# Editing a minibinder against a Bdellovibrio ASCH domain protein

An aspartate in a target loop stood out at this site, with a lysine, an arginine and a threonine of the starting binder gathered around it. The target was an ASCH domain-containing protein from Bdellovibrio, possibly just one domain of it, and the binder was a helical miniprotein of 85 residues.

Target sequence: MTYAESVTKMWQTYHEALGVLVPAAIVADSFSDNPQEATELSVLVDKGVKRATASALWSFEKTSTEIPAVGGIFIVTDGKGEAVCIVKTTKVSIIPFNEISEDNAFTEGEGDKSLKYWRRVHIEFYKRQFAPLGLTFEETMPIVFEEFEKVFP

Starting binder: GYDELLKRMIELFDRYFGPTLKMHIKAYMLKEKVKEQLQRGELTRESLREAFRELFGDRVRSEEDFEEIFEELLEVVENWVRENL

Predicted structure:
Amino acid sequence: MTYAESVTKMWQTYHEALGVLVPAAIVADSFSDNPQEATELSVLVDKGVKRATASALWSFEKTSTEIPAVGGIFIVTDGKGEAVCIVKTTKVSIIPFNEISEDNAFTEGEGDKSLKYWRRVHIEFYKRQFAPLGLTFEETMPIVFEEFEKVFP
Amino acid sequence: GYDELLKRMIELFDRYFGPTLKMHIKAYMLKEKVKEQLQRGELTRESLREAFRELFGDRVRSEEDFEEIFEELLEVVENWVRENL
Repeated sequence: MTYAESVTKMWQTYHEALGVLVPAAIVADSFSDNPQEATELSVLVDKGVKRATASALWSFEKTSTEIPAVGGIFIVTDGKGEAVCIVKTTKVSIIPFNEISEDNAFTEGEGDKSLKYWRRVHIEFYKRQFAPLGLTFEETMPIVFEEFEKVFP
Repeated sequence: GYDELLKRMIELFDRYFGPTLKMHIKAYMLKEKVKEQLQRGELTRESLREAFRELFGDRVRSEEDFEEIFEELLEVVENWVRENL
């Protein structure tokens, strides 16, 4: 078992509370490739401050990964892989990077919640993610902007 | 081709790590490391183990689990090599 016990317990508890069959495939991960940042972001999600995440469409395409769908659920973990909360996707938008708005940045809820902060940290993140994929950052690249709400606990 | 190797790696890793973008990016990076090592004639059991540990070691909670997943990965790579090279 590669998941922490807290993850498997949260997945089971949530679905049992809904009265539905517990799905065999758990969907759980953290925000960020840095453990300290992942923990900080998990706290923001848990508090309802972070309500979105922005991923590069090209990364989904390069890895043949399905983009998230409205109604999908996801366990948010901290930097140690421990379960923090469950979020449910409420909206998915495909937005060019240079068209991400101040409202989008505020909804994502990171740092001071400004667009200036959002752009700086995301340019750095995408450049880092893209290098091993053979991709290059572009201002017009499509962003999968996924909005979500905490639904458990 | 190497796209098929990636597909088989993802099928394996989805069972252990879940079907997330982060994990699929790690799978892509592993496939690229294997491709490079195969092209140089340098792929060994231990070089594959090192690549797997570098990319997925932080997601595996015990050495027992690591070795279990690694042996399945080795089989995936060996079968793909037999079929394609």

That aspartate was target D29, and its binder partners were K22, R59 and T20. The binder's second helix lay against target helix residues including S59, F60, P132 and L133, while binder Y16, F17 and R61 met the target's N-terminus.

All structures and binding effects here were inferred by computation, not observed in experiments. Each trial was made from and compared with the current lead, meaning the best design up to that point.

## Trial 1: M23K/R61E

The complex with the binder bearing M23K/R61E was predicted to be looser than with the starting design. In helix 2, M23 had only grazed target D29, whereas lysine hydrogen-bonded to the target's A28 backbone. In the loop, E61 stayed against target Y3 and A4 and bonded to the A4 backbone, but lost T2 and the salt bridge to E82. Neither edit was kept.

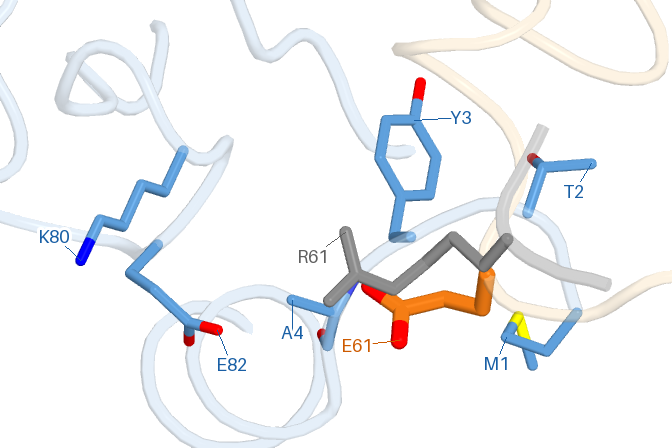
R61E near target M1, T2, Y3, A4, K80 and E82, with the old side chain gray, the new one orange and target residues blue. These views use one predicted model apiece and draw its polar contacts as dashes; the discussion ignores those that don't recur across predictions.

## Trial 2: R61E

With R61E alone, predicted affinity was roughly retained. Glutamate made no lasting contact, so arginine's packing and its salt bridge to target E82 seemed dispensable. This suggested that the previous loss came from M23K or from the combination. The starting design remained the current lead.

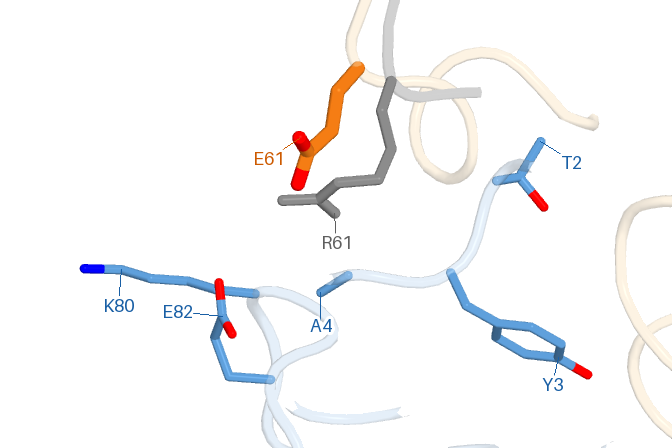
R61E beside target T2, Y3, A4, K80 and E82.

## Trial 3: F17Y/Y28N

F17Y/Y28N, compared with the current lead, was predicted to reduce affinity. Y17 in helix 1 reproduced phenylalanine's contacts with target T2 and Y3. N28 in helix 2 still touched target L133 but lost K62. An aromatic ring can cover a lysine's hydrocarbon stem better than a small amide can, a plausible but unisolated cause. Both edits were dropped.

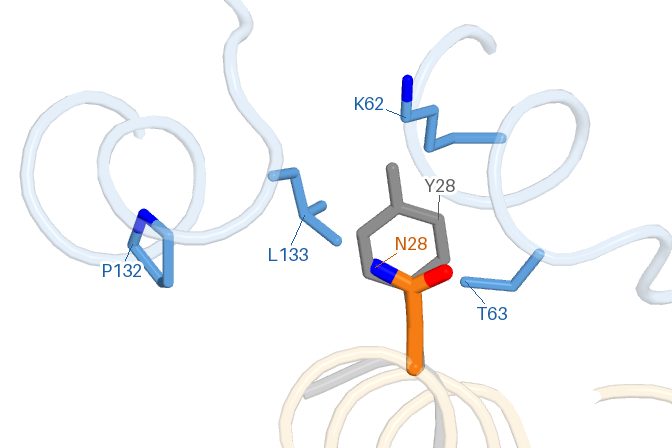
Y28N with target K62, T63, P132 and L133.

## Trial 4: K22R

With K22R, the binder was expected to bind more tightly. This helix 2 lysine had formed a salt bridge with target D29 and hydrogen bonds with S30 and S32. Arginine bridged both D29 and D33 while holding the S30 backbone, and binder K26 also paired with target D33. The broad guanidinium group may have fitted this acidic loop better than lysine's compact tip. K22R was carried forward.

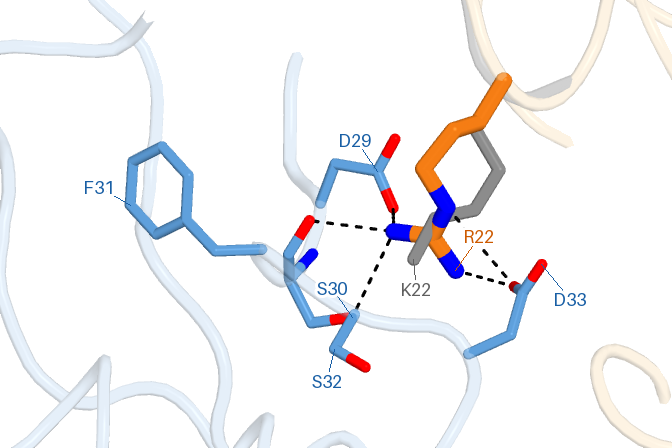
K22R against the target loop from D29 to D33.

## Trial 5: L6F/M29I

L6F/M29I probably improved binding, according to the prediction. L6 in helix 1 had no persistent partner, but the larger phenylalanine reached target T63. In helix 2, isoleucine rested on target P132 as methionine had. Either the added packing or the less flexible side chain could have helped, and both edits joined the current lead.

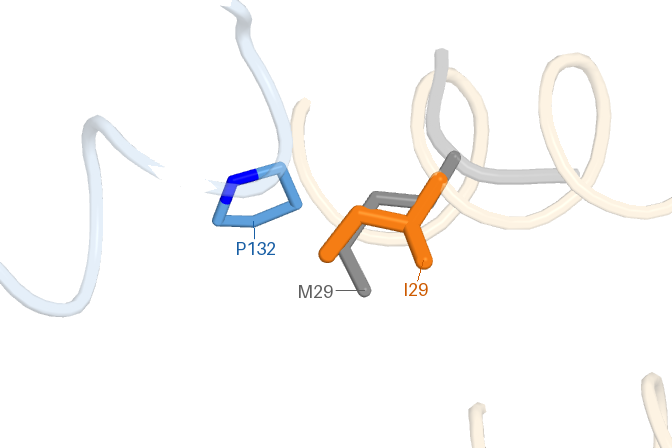
M29I next to target P132.

## Trial 6: Y16R/P19L

As far as predicted binding went, Y16R/P19L was strongly detrimental. R16 in helix 1 kept the backbone hydrogen bond to target T2 but lost tyrosine's packing there. L19 gave up proline's faint contact with target T65. Those changes seemed small for so large a loss, and removing proline may also have loosened the loop between the first two helices. The pair was discarded.

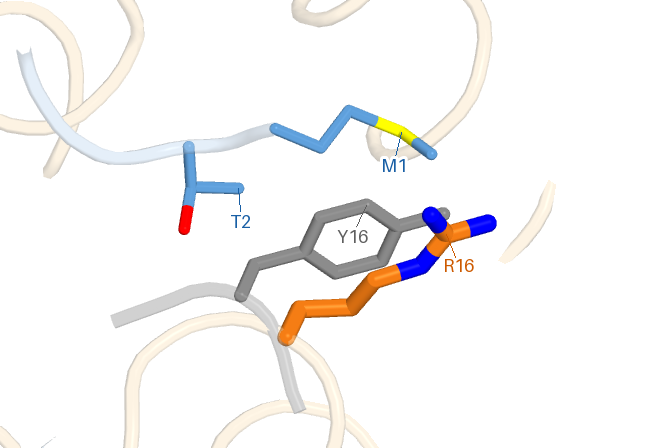
Y16R beside target M1 and T2.

## Trial 7: L21R

The modelled complex with L21R was likely far looser than with the current lead. Leucine, early in helix 2, had nestled against target S59, F60 and T65. The variant could not be placed reliably on the target, so its contacts were unknown. A long, charged side chain presumably suited this patch poorly, and leucine stayed.

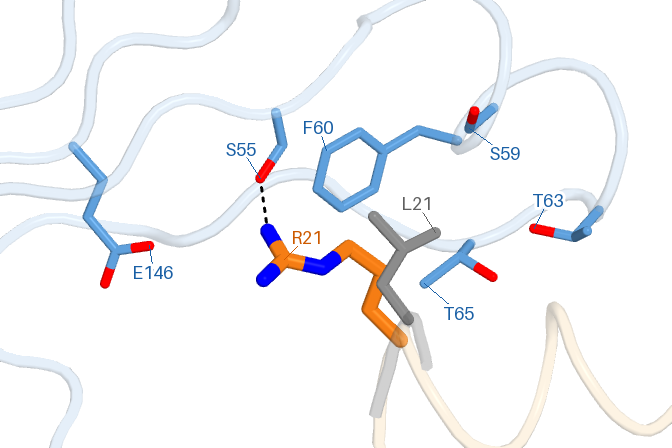
L21R among target S55, S59, F60, T63, T65 and E146.

## Trial 8: F6M/P19T

Predicted affinity diminished with F6M/P19T. Methionine still lay against target T63, and threonine exchanged a glancing contact with target T65 for one with V27. The contacts did not explain the loss, though this pair again removed the loop proline. Neither edit was kept.

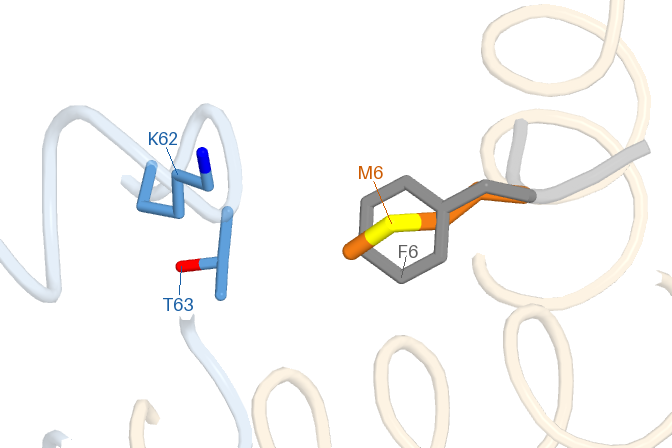
F6M near target K62 and T63.

## Trial 9: G18Y/R61H

G18Y/R61H was predicted to reduce affinity relative to the current lead. Loop residue G18 had skimmed target Y3 and I26, while tyrosine pressed against Y3 and A28. H61 engaged target T2 but let go of Y3, A4, K80 and E82. Binder Y16 also lost its packing on target T2, and binder F17 its backbone bond to target Y3. Bulk at position 18 may have displaced these neighbours, but the edits were not separated, and both were dropped.

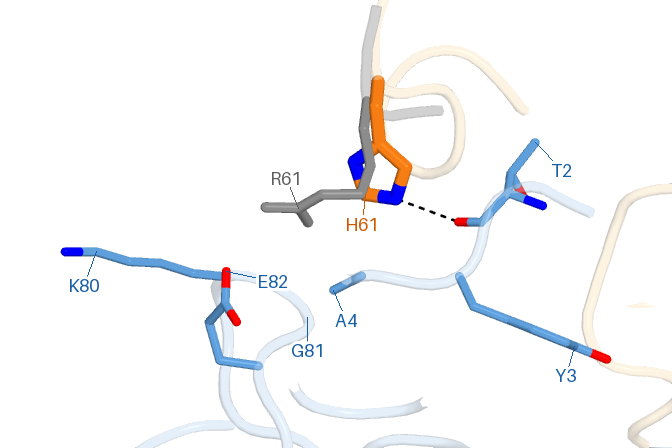
R61H with target T2 to A4 and K80 to E82.

## Trial 10: M23Y/K26R

With M23Y/K26R, the binder was expected to bind about as tightly. Position 23 went from no stable contact to brushing target D29, and R26 preserved lysine's salt bridge to target D33. Binder R59 meanwhile left target D29 for T2 and Y3. Either positive residue appeared workable at position 26, and the current lead stood.

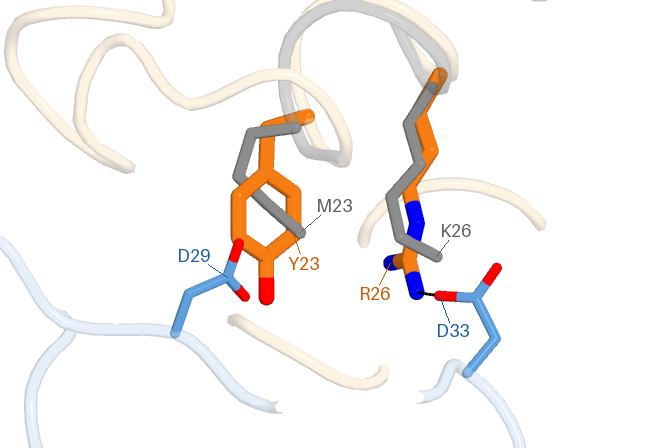
M23Y and K26R near target D29 and D33.

## Trial 11: L21D

L21D probably impaired binding severely, as modelled. Aspartate touched target F60 but lost leucine's contacts with S59 and T65, and new packing of binder Y28 on target T63 did not compensate. Moving a carboxylate from water to an aromatic surface is costly. With both charges faring badly, position 21 appeared to need a nonpolar side chain, and leucine remained.

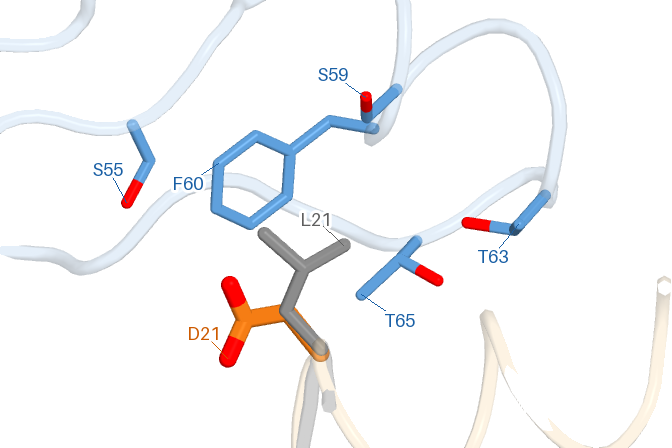
L21D among target S55, S59, F60, T63 and T65.

## Trial 12: F17M/R61A

For computed binding, F17M/R61A was about neutral. M17 kept the hydrogen bond to target Y3, which used the binder's backbone and so needed no ring. A61 lost arginine's links to target A4, K80 and E82, but touched Y3 and bonded backbone to backbone with T2. Arginine again looked replaceable, though the current lead did not change.

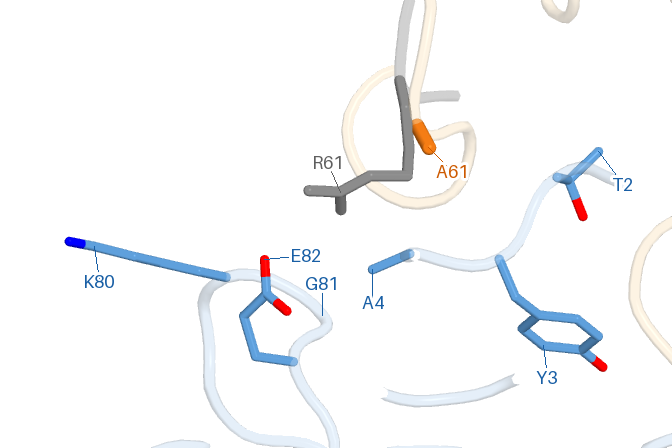
R61A with target T2 to A4 and K80 to E82.

## Trial 13: Y28A/R61N

The complex bearing Y28A/R61N was predicted to be looser than with the current lead. Tyrosine had leaned on target K62 and L133, whereas alanine scarcely reached T63 and L133. N61 replaced arginine's contacts with a hydrogen bond to the target's T2 backbone. Given the earlier tolerance at position 61, losing the ring was the likelier cause, although it was not tested alone. Both edits were dropped.

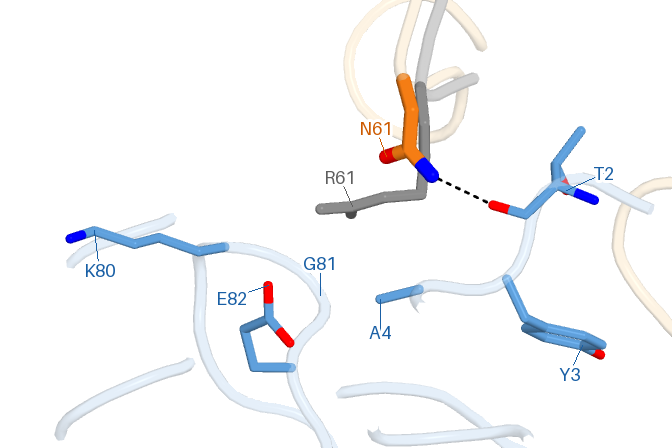
R61N with target T2 to A4 and K80 to E82.

## Trial 14: L21F/R22K

Predicted affinity fell sharply with L21F/R22K. Phenylalanine kept leucine's partners and added target S55. K22 held target D29 but lost D33, and binder K26 lost its D33 salt bridge too. Binder Y16 and H24 also stopped packing against target T2 and T65, respectively. The larger ring may have shifted the binder, gaining contact locally at a cost elsewhere. The pair was discarded.

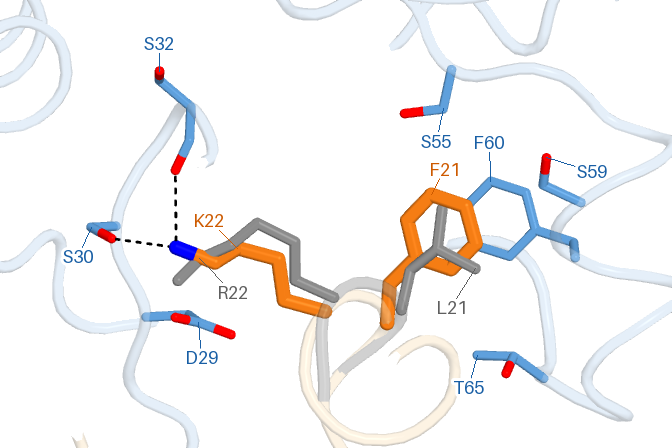
L21F/R22K with target D29, S30, S32, S55, S59, F60 and T65.

## Trial 15: R22K/R61Y

R22K/R61Y, compared with the current lead, was predicted to reduce affinity. Lysine again kept target D29 without reaching D33, and Y61 touched only target T2. Undoing the edit from trial 4 could account for this, and the milder loss hinted that L21F had added to the damage in trial 14. Neither edit was kept.

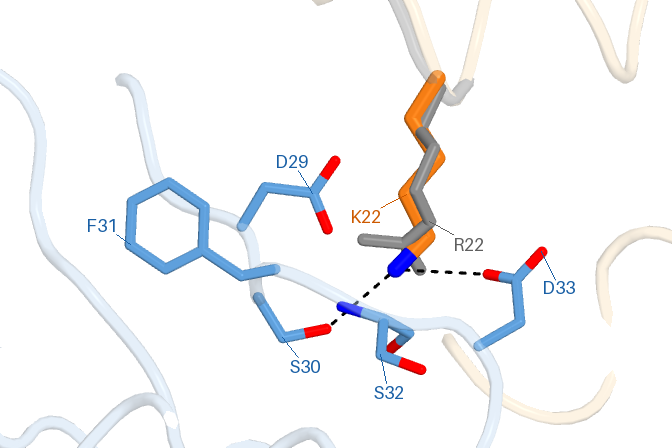
R22K against target D29, S30, F31, S32 and D33.

## Trial 16: E11R/R22Q

With E11R/R22Q, the binder was expected to bind about as tightly. Position 11 in helix 1 had no lasting target contact before or after. Glutamine gave up the salt bridges to target D29 and D33 but hydrogen-bonded to D29 and the S30 backbone. Hydrogen-bond geometry may therefore have mattered more than charge at position 22, unless E11R compensated through longer-range attraction. The current lead stood.

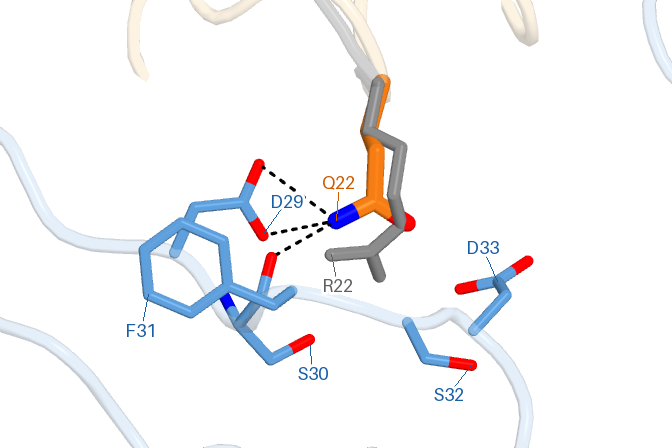
R22Q against target D29, S30, F31, S32 and D33.

## Trial 17: I10K/R15L

I10K/R15L probably improved binding, going by the prediction. In helix 1, I10 had not engaged the target, but lysine hydrogen-bonded to the backbone of target T63 and S64. Position 15 had no steady partner either way. Elsewhere, binder D65 picked up target M1, and binder R22 settled against target S32. Lysine's reach toward backbone carbonyls offered the simplest explanation, though R15L could have helped indirectly. Both edits were carried forward.

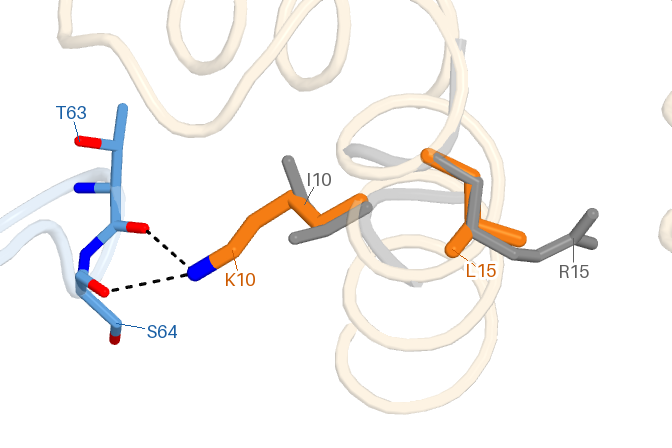
I10K/R15L with target T63 and S64.

## Trial 18: K10Y/G18S

As far as predicted binding went, K10Y/G18S was detrimental. Tyrosine lost lysine's bonds to target T63 and S64, and binder L21 slipped off target T65. Serine hydrogen-bonded to target Y3 and the backbone of I26 and A28, where glycine had made only faint contact. Such bonds can merely replace bonds to water, but serine's own effect was not isolated. Neither edit was kept.

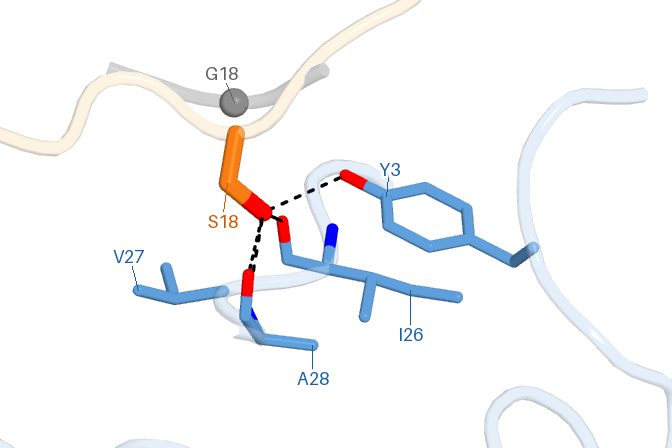
G18S beside target Y3, I26, V27 and A28.

## The final design

The best design came from trial 17 and carried L6F/I10K/R15L/K22R/M29I. It was predicted to bind far better than the start, and its interface was modelled with confidence.

Final binder: GYDELFKRMKELFDLYFGPTLRMHIKAYILKEKVKEQLQRGELTRESLREAFRELFGDRVRSEEDFEEIFEELLEVVENWVRENL

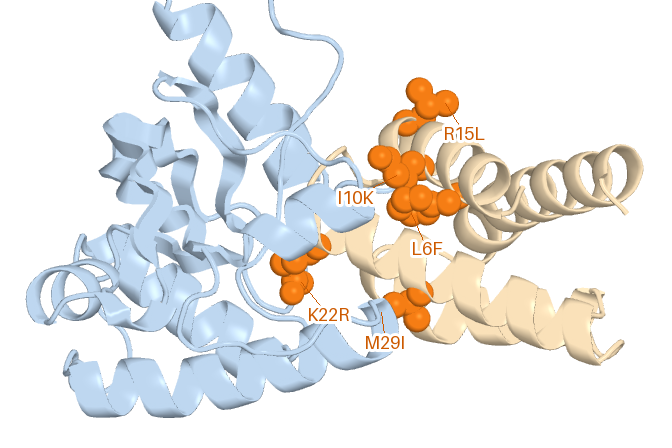
The whole final complex, with the target pale blue, the binder pale orange and side chains that differ from the start as orange spheres.

## What this target wants from a binder

The predictions most clearly favored leucine at binder position 21, against target S59, F60 and T65. Around it they favored aromatic or nonpolar packing, with binder F6 on target T63, binder Y28 on target K62 and L133, and binder I29 on target P132, although those positions were only edited in pairs.

At the target's D29 to D33 loop, they favored arginine over lysine at binder position 22, with glutamine tolerated alongside E11R. Binder K26 and R59 supplied further positive charge. At position 10 they supported a long hydrogen-bond donor, lysine, which arrived together with R15L. Binder Y16 and F17 held the target's N-terminus partly through backbone bonds, while position 61 tolerated glutamate, or alanine alongside F17M.

The predictions argued most strongly against a charge at position 21. On the weaker evidence of paired edits, they also discouraged a bulkier ring there, removing the aromatic side chains at 6, 16 or 28, and replacing G18 or P19 in the binder's short loop.